Client: This site on a GCN5-related N-acetyltransferase from Exiguobacterium mixes charged groups with aromatic rings and small residues, spread over strands, loops and a helix. How can an antibody Fv satisfy both polar and nonpolar chemistry?

The target is: MELKRADQKIEAYQEGQAVGEITYSDTKGGKWIIDHTYVDPNHRNQQIGEQLVKAIVEWAREEQVKLLPLCPFAKKEFEQTPDYADVSA

The starting design is: VH: QVQLVESGGGVVQPGRSLRLSCAASGFTFSDYRMHWVRQAPGKGLEWVALIRLIGSVKYYADSVKGRFTISRDNSKNTVYLQVNTLRAEDTALYYCAREDFPTDSFYPVAFLYWGQGTLVTVSS VL: QSVLTQPPSVSAAPGQMVTISCSGSSSNNGGFAISWYQHLPGTAPKLLIYDSNKRPSGIPDRFSGSKSGTSVTLGITGLQTGDEADYYCGTYQRRRYEVVFGGGTKLTVL

Predicted structure:
Amino acid sequence: MELKRADQKIEAYQEGQAVGEITYSDTKGGKWIIDHTYVDPNHRNQQIGEQLVKAIVEWAREEQVKLLPLCPFAKKEFEQTPDYADVSA
Amino acid sequence: QVQLVESGGGVVQPGRSLRLSCAASGFTFSDYRMHWVRQAPGKGLEWVALIRLIGSVKYYADSVKGRFTISRDNSKNTVYLQVNTLRAEDTALYYCAREDFPTDSFYPVAFLYWGQGTLVTVSS
Amino acid sequence: QSVLTQPPSVSAAPGQMVTISCSGSSSNNGGFAISWYQHLPGTAPKLLIYDSNKRPSGIPDRFSGSKSGTSVTLGITGLQTGDEADYYCGTYQRRRYEVVFGGGTKLTVL
């Protein structure tokens, strides 16, 4: 699976086919709001959502920003993953 | 109760402009993506535009790109559609809709809440 | 080419069952979920089904959604005269960042 950063999002691809995305809204004040997590219905149970959240956490660390996980999936993932506390807003 | 109320429609000549508004209440407006969807007389639903939470990211249907501008003011709980260079084919009932977040799905694009619509008639 | 195809009309008698199809290319339907909307004249559209087969609260179970291959189907059982409406399928087209609706199906209850 390949992950690609784009303008305010990360896209997931499998064999050249788009299988998911995670999007954020940049507040310009060092905070990104995770507002959308999408996973292709035919690719569930492959941890694509979890990998997208991990990837945006890694990106936020590089950019020295904090994340507010507003979308329900990302919110649950942050609640269950203590390692993400360093980027939690 | 979630409410969406559109306004600003009317009868205008081709080439003129209108600004449509959608006033929102009953929810935390800044947490939601907002959409415009229209229906021309005798036609089906046509998606028009999407604006994300902060208002910096916007998407448009090809039929309106370069002529329409979506915007939002989160302090006023209002989404706008500036409709410029109007054509006869833009005659339609314009709805605003809230994008909903189903917690049991990775597919968040469901329009559970709609306004009643505001009518734009483009007539010579 | 982001087109969702629906039959233009269907009809059945009260108490009967009807199905309405929604189809697109494999790449459009294979990776995306479908929503269904009922549109009664003079009202806002009403969400019946999301994620191809899930009902929001308040939608009776005589409305159902299913997926078979590249086709998605809305089923309506126990037809009532109040079900006479236009029905639209819709999906998010992630590559184009847009929502697409089918052309609509007019249901007549005779």
């Amino acid at each position: 699976m390949e992950l690609k950063r784009a303008d305010q999002k990360i896209e997931a691809y499998q064999e050249g086919q788009a299988v998911g995305e995670i999007t954020y809204s940049d507040t310009k004040g060092g905070k990104w709001i995770i507002d959308h997590t999408y996973v292709d219905p035919n690719h569930r149970n492959q941890q694509i959502g979890e990998q997208l959240v991990k990837a945006i956490v890694e990106w936020a660390r590089e950019e020295q920003v904090k994340l507010l996980p507003l979308c329900p999936f990302a919110k649950k993932e942050f609640e269950q993953t203590p390692d993400y506390a360093d980027v939690s807003a | 109760q979630v409410q969406l109320v559109e306004s600003g429609g009317g009868v205008v000549q081709p080439g003129r402009s209108l600004r449509l508004s959608c006033a929102a209440s009953g929810f935390t407006f800044s947490d939601y993506r907002m959409h415009w969807v229209r229906q021309a007389p005798g036609k089906g639903l046509e998606w028009v535009a999407l604006i994300r939470l902060i208002g910096s990211v916007k998407y448009y249907a090809d039929s309106v790109k370069g002529r329409f501008t979506i915007s939002r003011d989160n302090s006023k709980n209002t989404v706008y559609l500036q409709v410029n260079t109007l054509r006869a084919e833009d005659t339609a009932l314009y709805y605003c809709a809230r994008e909903d977040f189903p917690t049991d799905s990775f597919y968040p694009v469901a329009f559970l809440y709609w306004g009643q619509g505001t009518l734009v008639t483009v007539s010579s | 080419q982001s087109v969702l195809t629906q039959p233009p009309s269907v009809s059945a008698a009260p108490g009967q069952m009807v199905t309405i199809s929604c189809s697109g290319s494999s790449s459009n339907n294979g990776g995306f979920a479908i929503s269904w909307y009922q549109h009664l004249p003079g009202t806002a559209p009403k969400l019946l089904i999301y994620d191809s087969n899930k009902r929001p609260s308040g939608i009776p179970d005589r409305f159902s959604g299913s997926k078979s291959g590249t086709s998605v189907t809305l089923g309506i059982t126990g037809l009532q005269t109040g079900d006479e409406a236009d029905y639209y399928c819709g999906t998010y087209q992630r590559r184009r960042y847009e929502v697409v609706f089918g052309g609509g199906t007019k249901l007549t209850v005779l």

Consultant: We can judge that candidate by candidate, numbering residues sequentially along each chain. Every structure and outcome here is a model's prediction, untested by experiment.

Client: Light Arg94, in CDR-L3, rests against the target's Tyr38. Would leucine in its place make a stronger or a weaker binder?

Consultant: Much stronger, the predictions say, so it becomes the best design so far. Leucine keeps Tyr38 and also covers the target strand from Ala18 through Val19 and Gly20 to Glu21. Those small residues probably leave a surface that suits a nonpolar side chain.

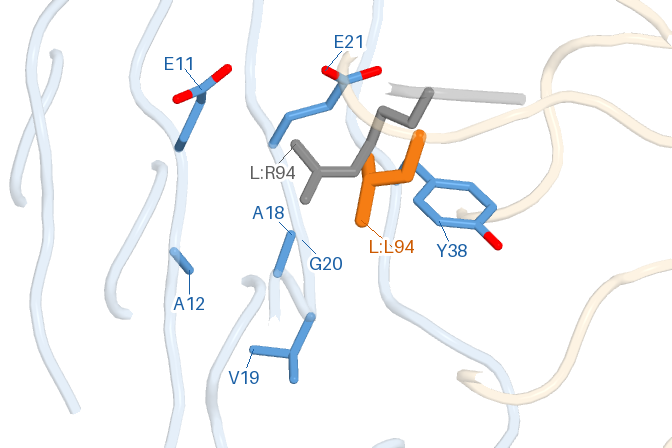
Leucine (orange) replaces light Arg94 (gray) near target Ala18 to Glu21 and Tyr38 (blue). Dashes in these pictures mark polar contacts in a single prediction; the description keeps to bonds found in a majority of the models.

Client: Heavy Phe101, in CDR-H3, lies against target Leu70, Cys71 and Pro72. Is the binder better or worse with tyrosine there?

Consultant: Better, as modelled, and we carry it forward. The ring keeps Cys71 and Pro72 but leaves Leu70. The added hydroxyl may suit the polar surroundings, though these contacts don't explain the gain.

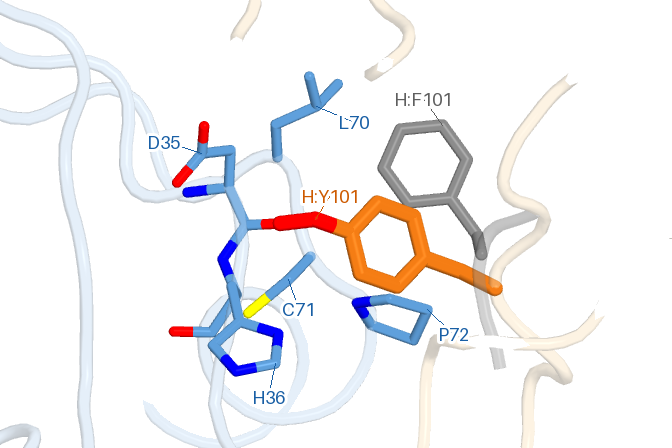
Tyrosine replaces heavy Phe101 near target Asp35, His36 and Leu70 to Pro72.

Client: Take phenylalanine in place of heavy Ile54, serine in place of heavy Pro102 and arginine in place of heavy Phe106. Ile54 meets target Ser25, Pro102 grazes Pro72, and Phe106 sits against Thr37, Val39, Arg44, Gly49 and Phe73. Does this candidate hold on as well?

Consultant: No, it is predicted to hold less well. Phe54 adds target Thr27 and Ile33, and Ser102 still grazes Pro72, but Arg106 only skims Tyr38, Val39 and Asn45. Lost packing at 106 is a plausible cause, though not an isolated one.

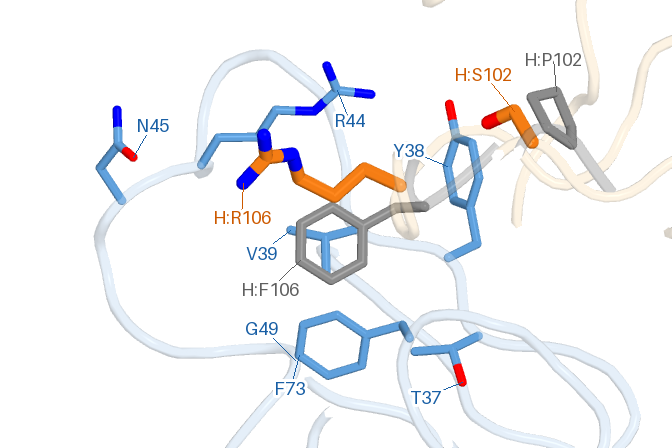
Arginine replaces heavy Phe106 and serine heavy Pro102, with target Val39, Arg44 and Phe73 shown.

Client: On the light chain, consider leucine in place of Gly31, methionine in place of Tyr92 and isoleucine in place of Leu94. Gly31 brushes target Asp40 and Asn42, Tyr92 hydrogen-bonds to Glu21 and contacts His36 and Tyr38, and Leu94 covers its strand. Stronger or weaker?

Consultant: Far weaker in prediction, with no reliable placement on the target. Methionine lacks tyrosine's hydroxyl and isoleucine branches differently from leucine, but the blame can't be apportioned.

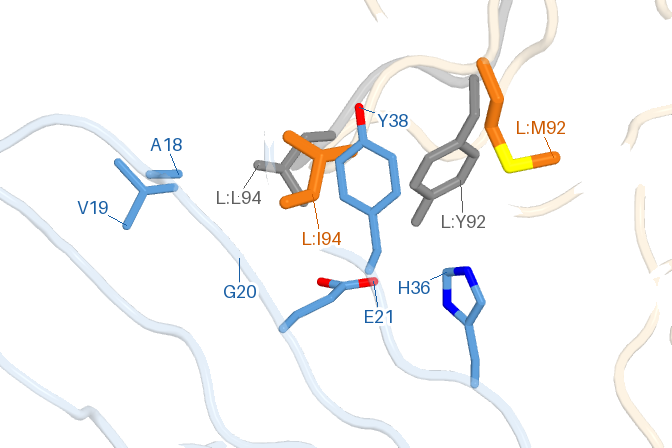
Isoleucine replaces light Leu94 and methionine light Tyr92, near target Glu21, His36 and Tyr38.

Client: What about tyrosine in place of heavy Ile54, tryptophan in place of heavy Phe106 and lysine in place of light Leu94? The originals meet the target at Ser25, around Val39 and Phe73, and along Ala18 to Glu21, respectively. Better or worse?

Consultant: Far worse, by the model, which finds no trustworthy binding arrangement. Lysine restores a charge at 94, and the bigger rings may crowd the interface; any of these could contribute.

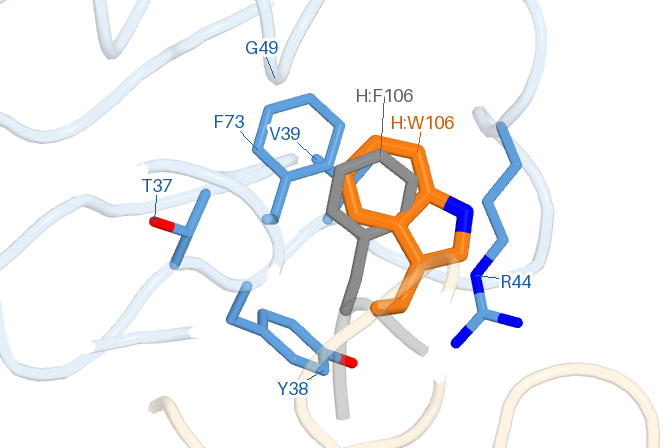
Tryptophan replaces heavy Phe106 near target Thr37 to Val39, Arg44 and Phe73.

Client: Light Phe32, in CDR-L1, just reaches target Pro41. Does tyrosine there hold on as well?

Consultant: Yes, about as well in prediction, so phenylalanine stays. Tyrosine is equally peripheral, and its hydroxyl apparently finds no partner.

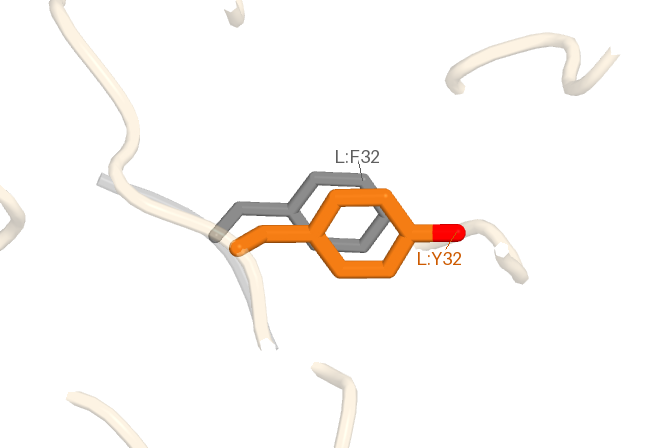
Tyrosine replaces light Phe32, with no target residue close enough to be drawn.

Client: Next come serine in place of heavy Arg52, glutamate in place of heavy Thr103 and glycine in place of light Leu94. Arg52 contacts target Thr23, Thr103 grazes Pro72, and Leu94 spans the strand and Tyr38. Stronger or weaker?

Consultant: Predicted to be far weaker, with no dependable docking. Glycine removes the side chain covering the strand, a likely cost, although the heavy substitutions may matter too.

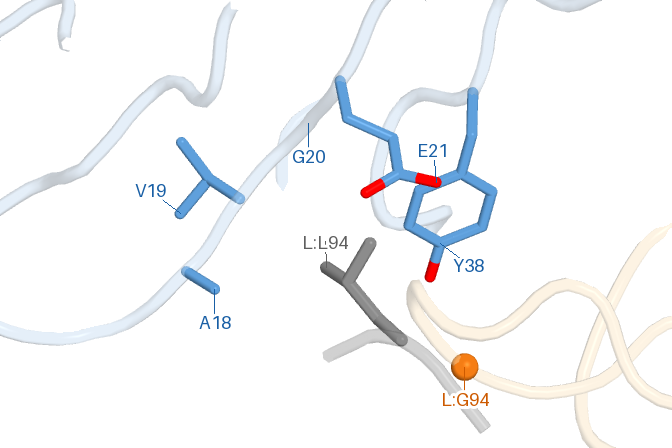
Glycine replaces light Leu94 near target Ala18 to Glu21 and Tyr38.

Client: Consider histidine in place of heavy Leu53, aspartate in place of heavy Phe106 and isoleucine in place of light Gly30. Leu53 contacts target Ile33 and Asp35, Phe106 occupies the Val39 and Phe73 patch, and Gly30 makes a backbone hydrogen bond with Asn42. Better or worse?

Consultant: Far worse, as computed, and the antibody shifts. His53 meets target Asp35 and Leu70, Asp106 keeps only Phe73, and Ile30 loses the bond and skims Gln17. A carboxylate probably suits that largely nonpolar patch poorly, but it isn't tested alone.

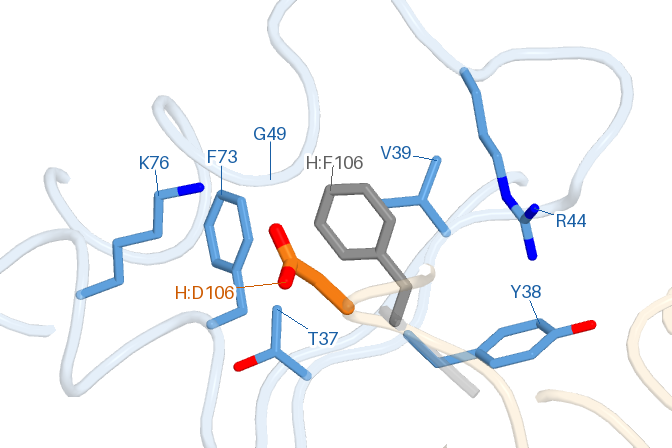
Aspartate replaces heavy Phe106 near target Val39, Arg44, Phe73 and Lys76.

Client: Heavy Thr103 is only just in reach of target Pro72. Does aspartate there hold on as well?

Consultant: Yes, and better, in prediction; this is now the best design so far. Aspartate also merely grazes Pro72, so its own contacts don't explain the gain. The effect may be indirect: light Tyr92 gains a hydrogen bond to target His36, and light Arg95 engages Glu11 and Glu21.

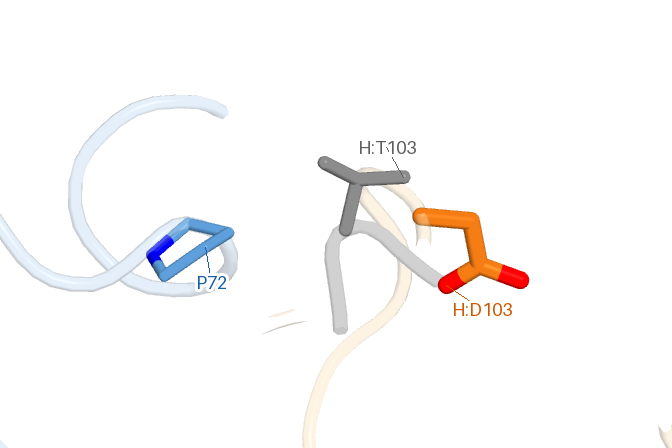
Aspartate replaces heavy Thr103 near target Pro72.

Client: Would valine in place of light Leu94, which covers target Ala18 to Glu21 and Tyr38, be stronger or weaker?

Consultant: Far weaker, the model suggests. Valine keeps Glu21 and Tyr38 but loses Ala18 to Gly20, and light Tyr92 loses its His36 bond. This isolated substitution suggests that the position needs leucine's reach as well as its nonpolar character.

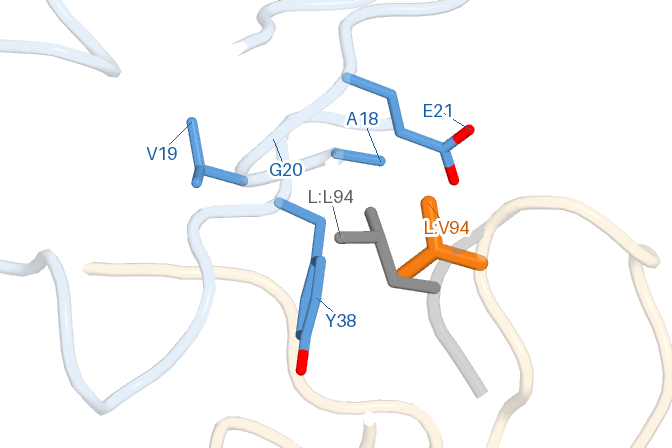
Valine replaces light Leu94 near target Ala18 to Glu21 and Tyr38.

Client: Take glutamate in place of heavy Asp31, glutamine in place of heavy Val57 and phenylalanine in place of light Tyr92. Asp31 contacts target Leu70, Val57 brushes Gln8, and Tyr92 hydrogen-bonds to Glu21 and His36 beside Tyr38. Better or worse?

Consultant: Worse, in prediction. Glu31 keeps target Leu70 and Gln57 gains a hydrogen bond to Asp7, but Phe92 retains only Tyr38. The missing hydroxyl is the likeliest cause, though it doesn't change alone.

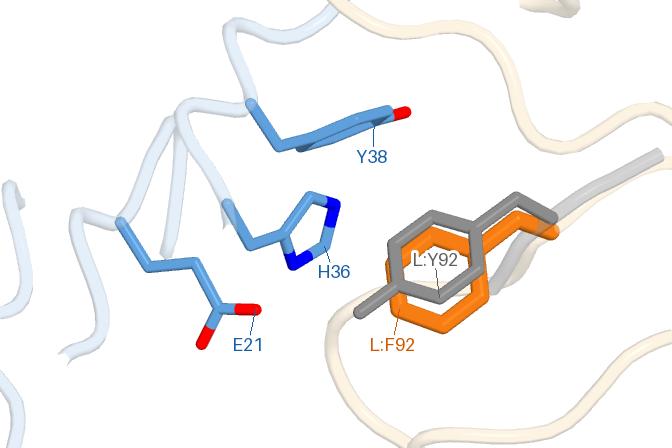
Phenylalanine replaces light Tyr92 near target Glu21, His36 and Tyr38.

Client: Heavy Asp104 lightly touches target Pro72 and Lys76. Does glutamate there hold on as well?

Consultant: Yes, the prediction is about level, and aspartate stays. The longer side chain settles against Pro72 with the same charge, apparently to little advantage.

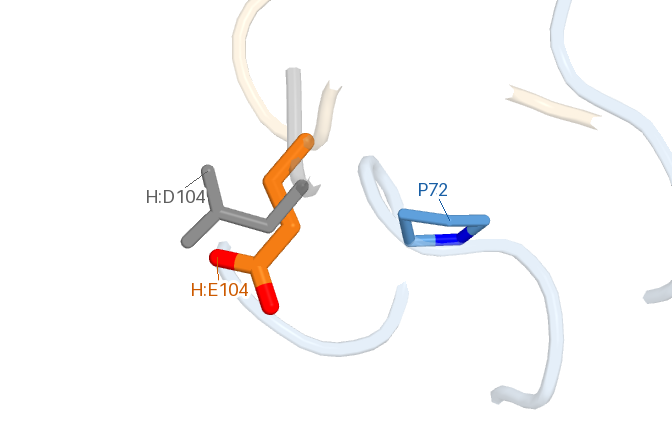
Glutamate replaces heavy Asp104 near target Pro72.

Client: Light Arg95 forms a salt bridge with target Glu11, hydrogen-bonds to Tyr13, contacts Ala18 and makes a backbone bond with Glu21. Is serine there stronger or weaker?

Consultant: Neither; it is modelled as equivalent, so arginine remains. Serine keeps the backbone bond, and light Tyr97 picks up target Glu11 and Lys9, which may compensate.

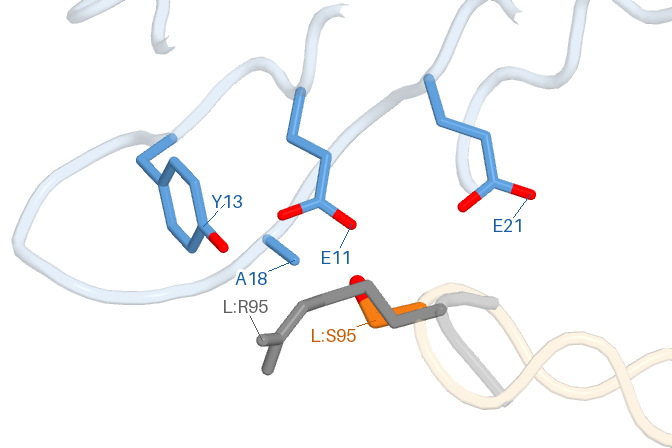
Serine replaces light Arg95 near target Glu11, Tyr13, Ala18 and Glu21.

Client: Heavy Ile54, in CDR-H2, now only skirts target Ser25 to Thr27 and Ile33. Is leucine there better or worse?

Consultant: Neither; predicted binding stays comparable, and we keep isoleucine. Leucine sits closer to Ser25 and Thr27, but probably covers too little extra surface to matter.

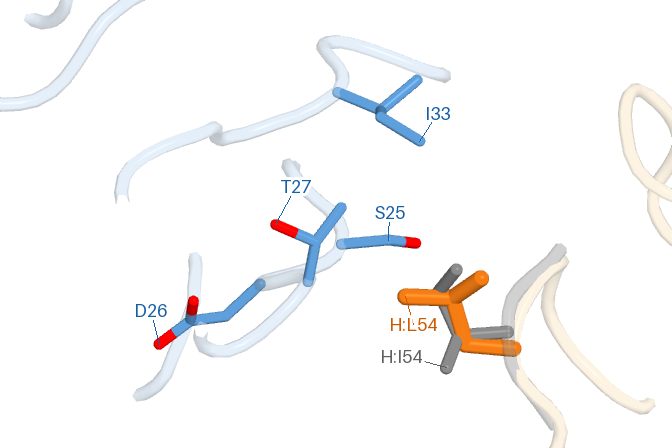
Leucine replaces heavy Ile54 near target Ser25 to Thr27 and Ile33.

Client: Light Asp51, in CDR-L2, forms a salt bridge with target Arg44. Does tryptophan there hold on as well?

Consultant: No, it is expected to hold far less well. The ring hardly reaches Arg44, and light Tyr92 loses its His36 bond. The lost charge pairing, the added bulk or both probably account for this.

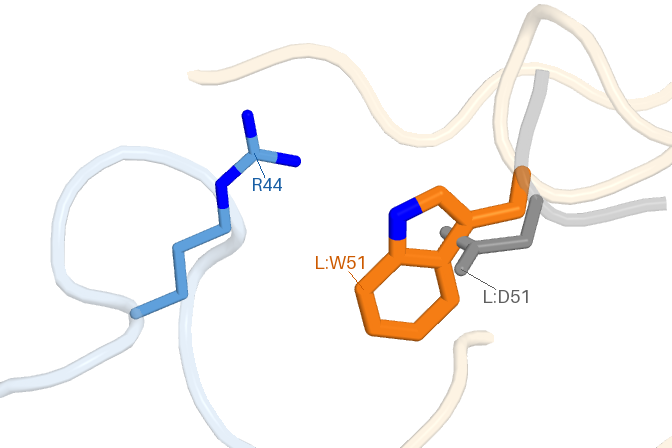
Tryptophan replaces light Asp51 near target Arg44.

Client: Heavy Arg33, in CDR-H1, leans on target His36. Is leucine there stronger or weaker?

Consultant: Neither, in prediction, so arginine stays. Leucine rests on target Asp35 instead, while heavy Tyr101 loses a hydrogen bond to that residue's backbone. The positive charge seems dispensable here.

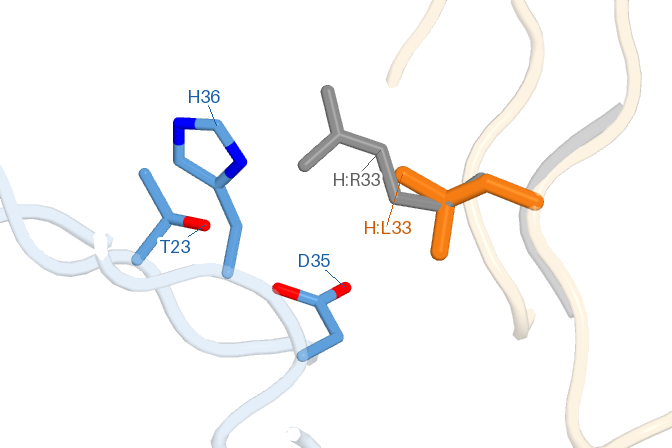
Leucine replaces heavy Arg33 near target Thr23, Asp35 and His36.

Client: And threonine in place of heavy Arg33, the residue against target His36: better or worse?

Consultant: Comparable again, as computed, and it isn't adopted. Threonine makes no lasting contact, but heavy Arg52 moves against target Asp35 and His36, perhaps filling in.

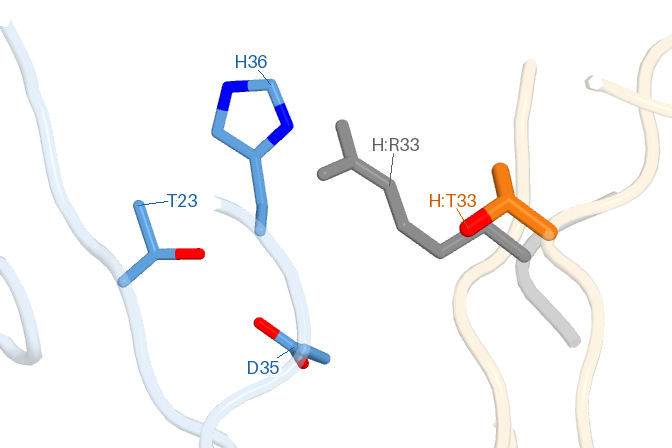
Threonine replaces heavy Arg33 near target Thr23, Asp35 and His36.

Client: On the heavy chain, consider phenylalanine in place of Ile54, glutamine in place of Glu99 and proline in place of Phe106. Ile54 skirts target Ser25 to Thr27 and Ile33, Glu99 brushes His36, and Phe106 now rests only on Phe73. Does it hold on as well?

Consultant: Yes, and better, the model predicts, so all three are kept. Phe54 lies firmly against the residues isoleucine skirted, and Gln99 still brushes His36. Pro106 contacts Val39 and Phe73 and forms a backbone-to-backbone hydrogen bond with Val39. Heavy Tyr101 also gains a hydrogen bond to target His36. Proline may steady the loop, but no substitution earns sole credit, and Phe54 also appears in a poorer candidate.

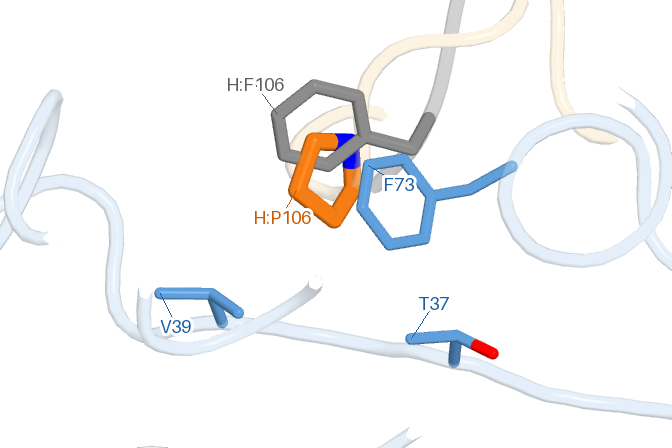
Proline replaces heavy Phe106 near target Thr37, Val39 and Phe73.

Client: Which design comes out best overall?

Consultant: That last candidate, with light Leu94 and heavy Phe54, Gln99, Tyr101, Asp103 and Pro106. It is predicted to bind far better than the start, with a confidently modelled interface.

Its sequence is: VH: QVQLVESGGGVVQPGRSLRLSCAASGFTFSDYRMHWVRQAPGKGLEWVALIRLFGSVKYYADSVKGRFTISRDNSKNTVYLQVNTLRAEDTALYYCARQDYPDDSPYPVAFLYWGQGTLVTVSS VL: QSVLTQPPSVSAAPGQMVTISCSGSSSNNGGFAISWYQHLPGTAPKLLIYDSNKRPSGIPDRFSGSKSGTSVTLGITGLQTGDEADYYCGTYQLRRYEVVFGGGTKLTVL

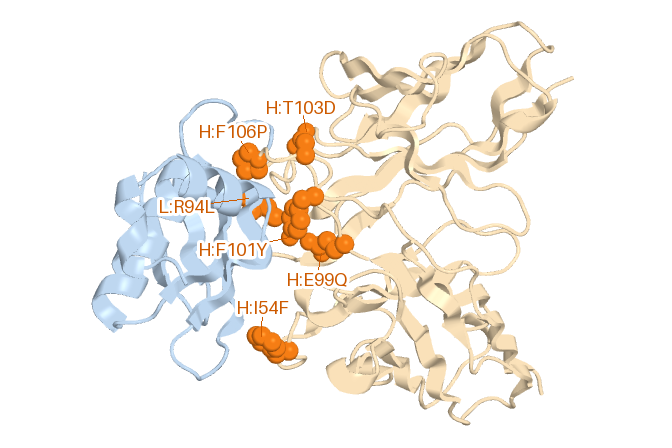
The final complex shows the target in pale blue, the binder in pale orange and the side chains that differ from the start as orange spheres.

Client: So what does this target want?

Consultant: The predictions most clearly favor leucine at light 94, covering target Ala18 to Glu21 and Tyr38, and aspartate at light 51, opposite Arg44. They also favor tyrosine at heavy 101, between His36 and Pro72, and aspartate at heavy 103, for less obvious reasons. Evidence from combined substitutions supports tyrosine at light 92, bonding to Glu21 and His36, and proline at heavy 106, against Val39 and Phe73, together with heavy Phe54 and Gln99.

Heavy Arg33 and light Arg95 form salt bridges in the final model yet appear replaceable. The predictions argue against a shorter or positively charged side chain at light 94 and a bulky ring at light 51, and, more tentatively, against losing the light 92 hydroxyl or putting a charge at heavy 106.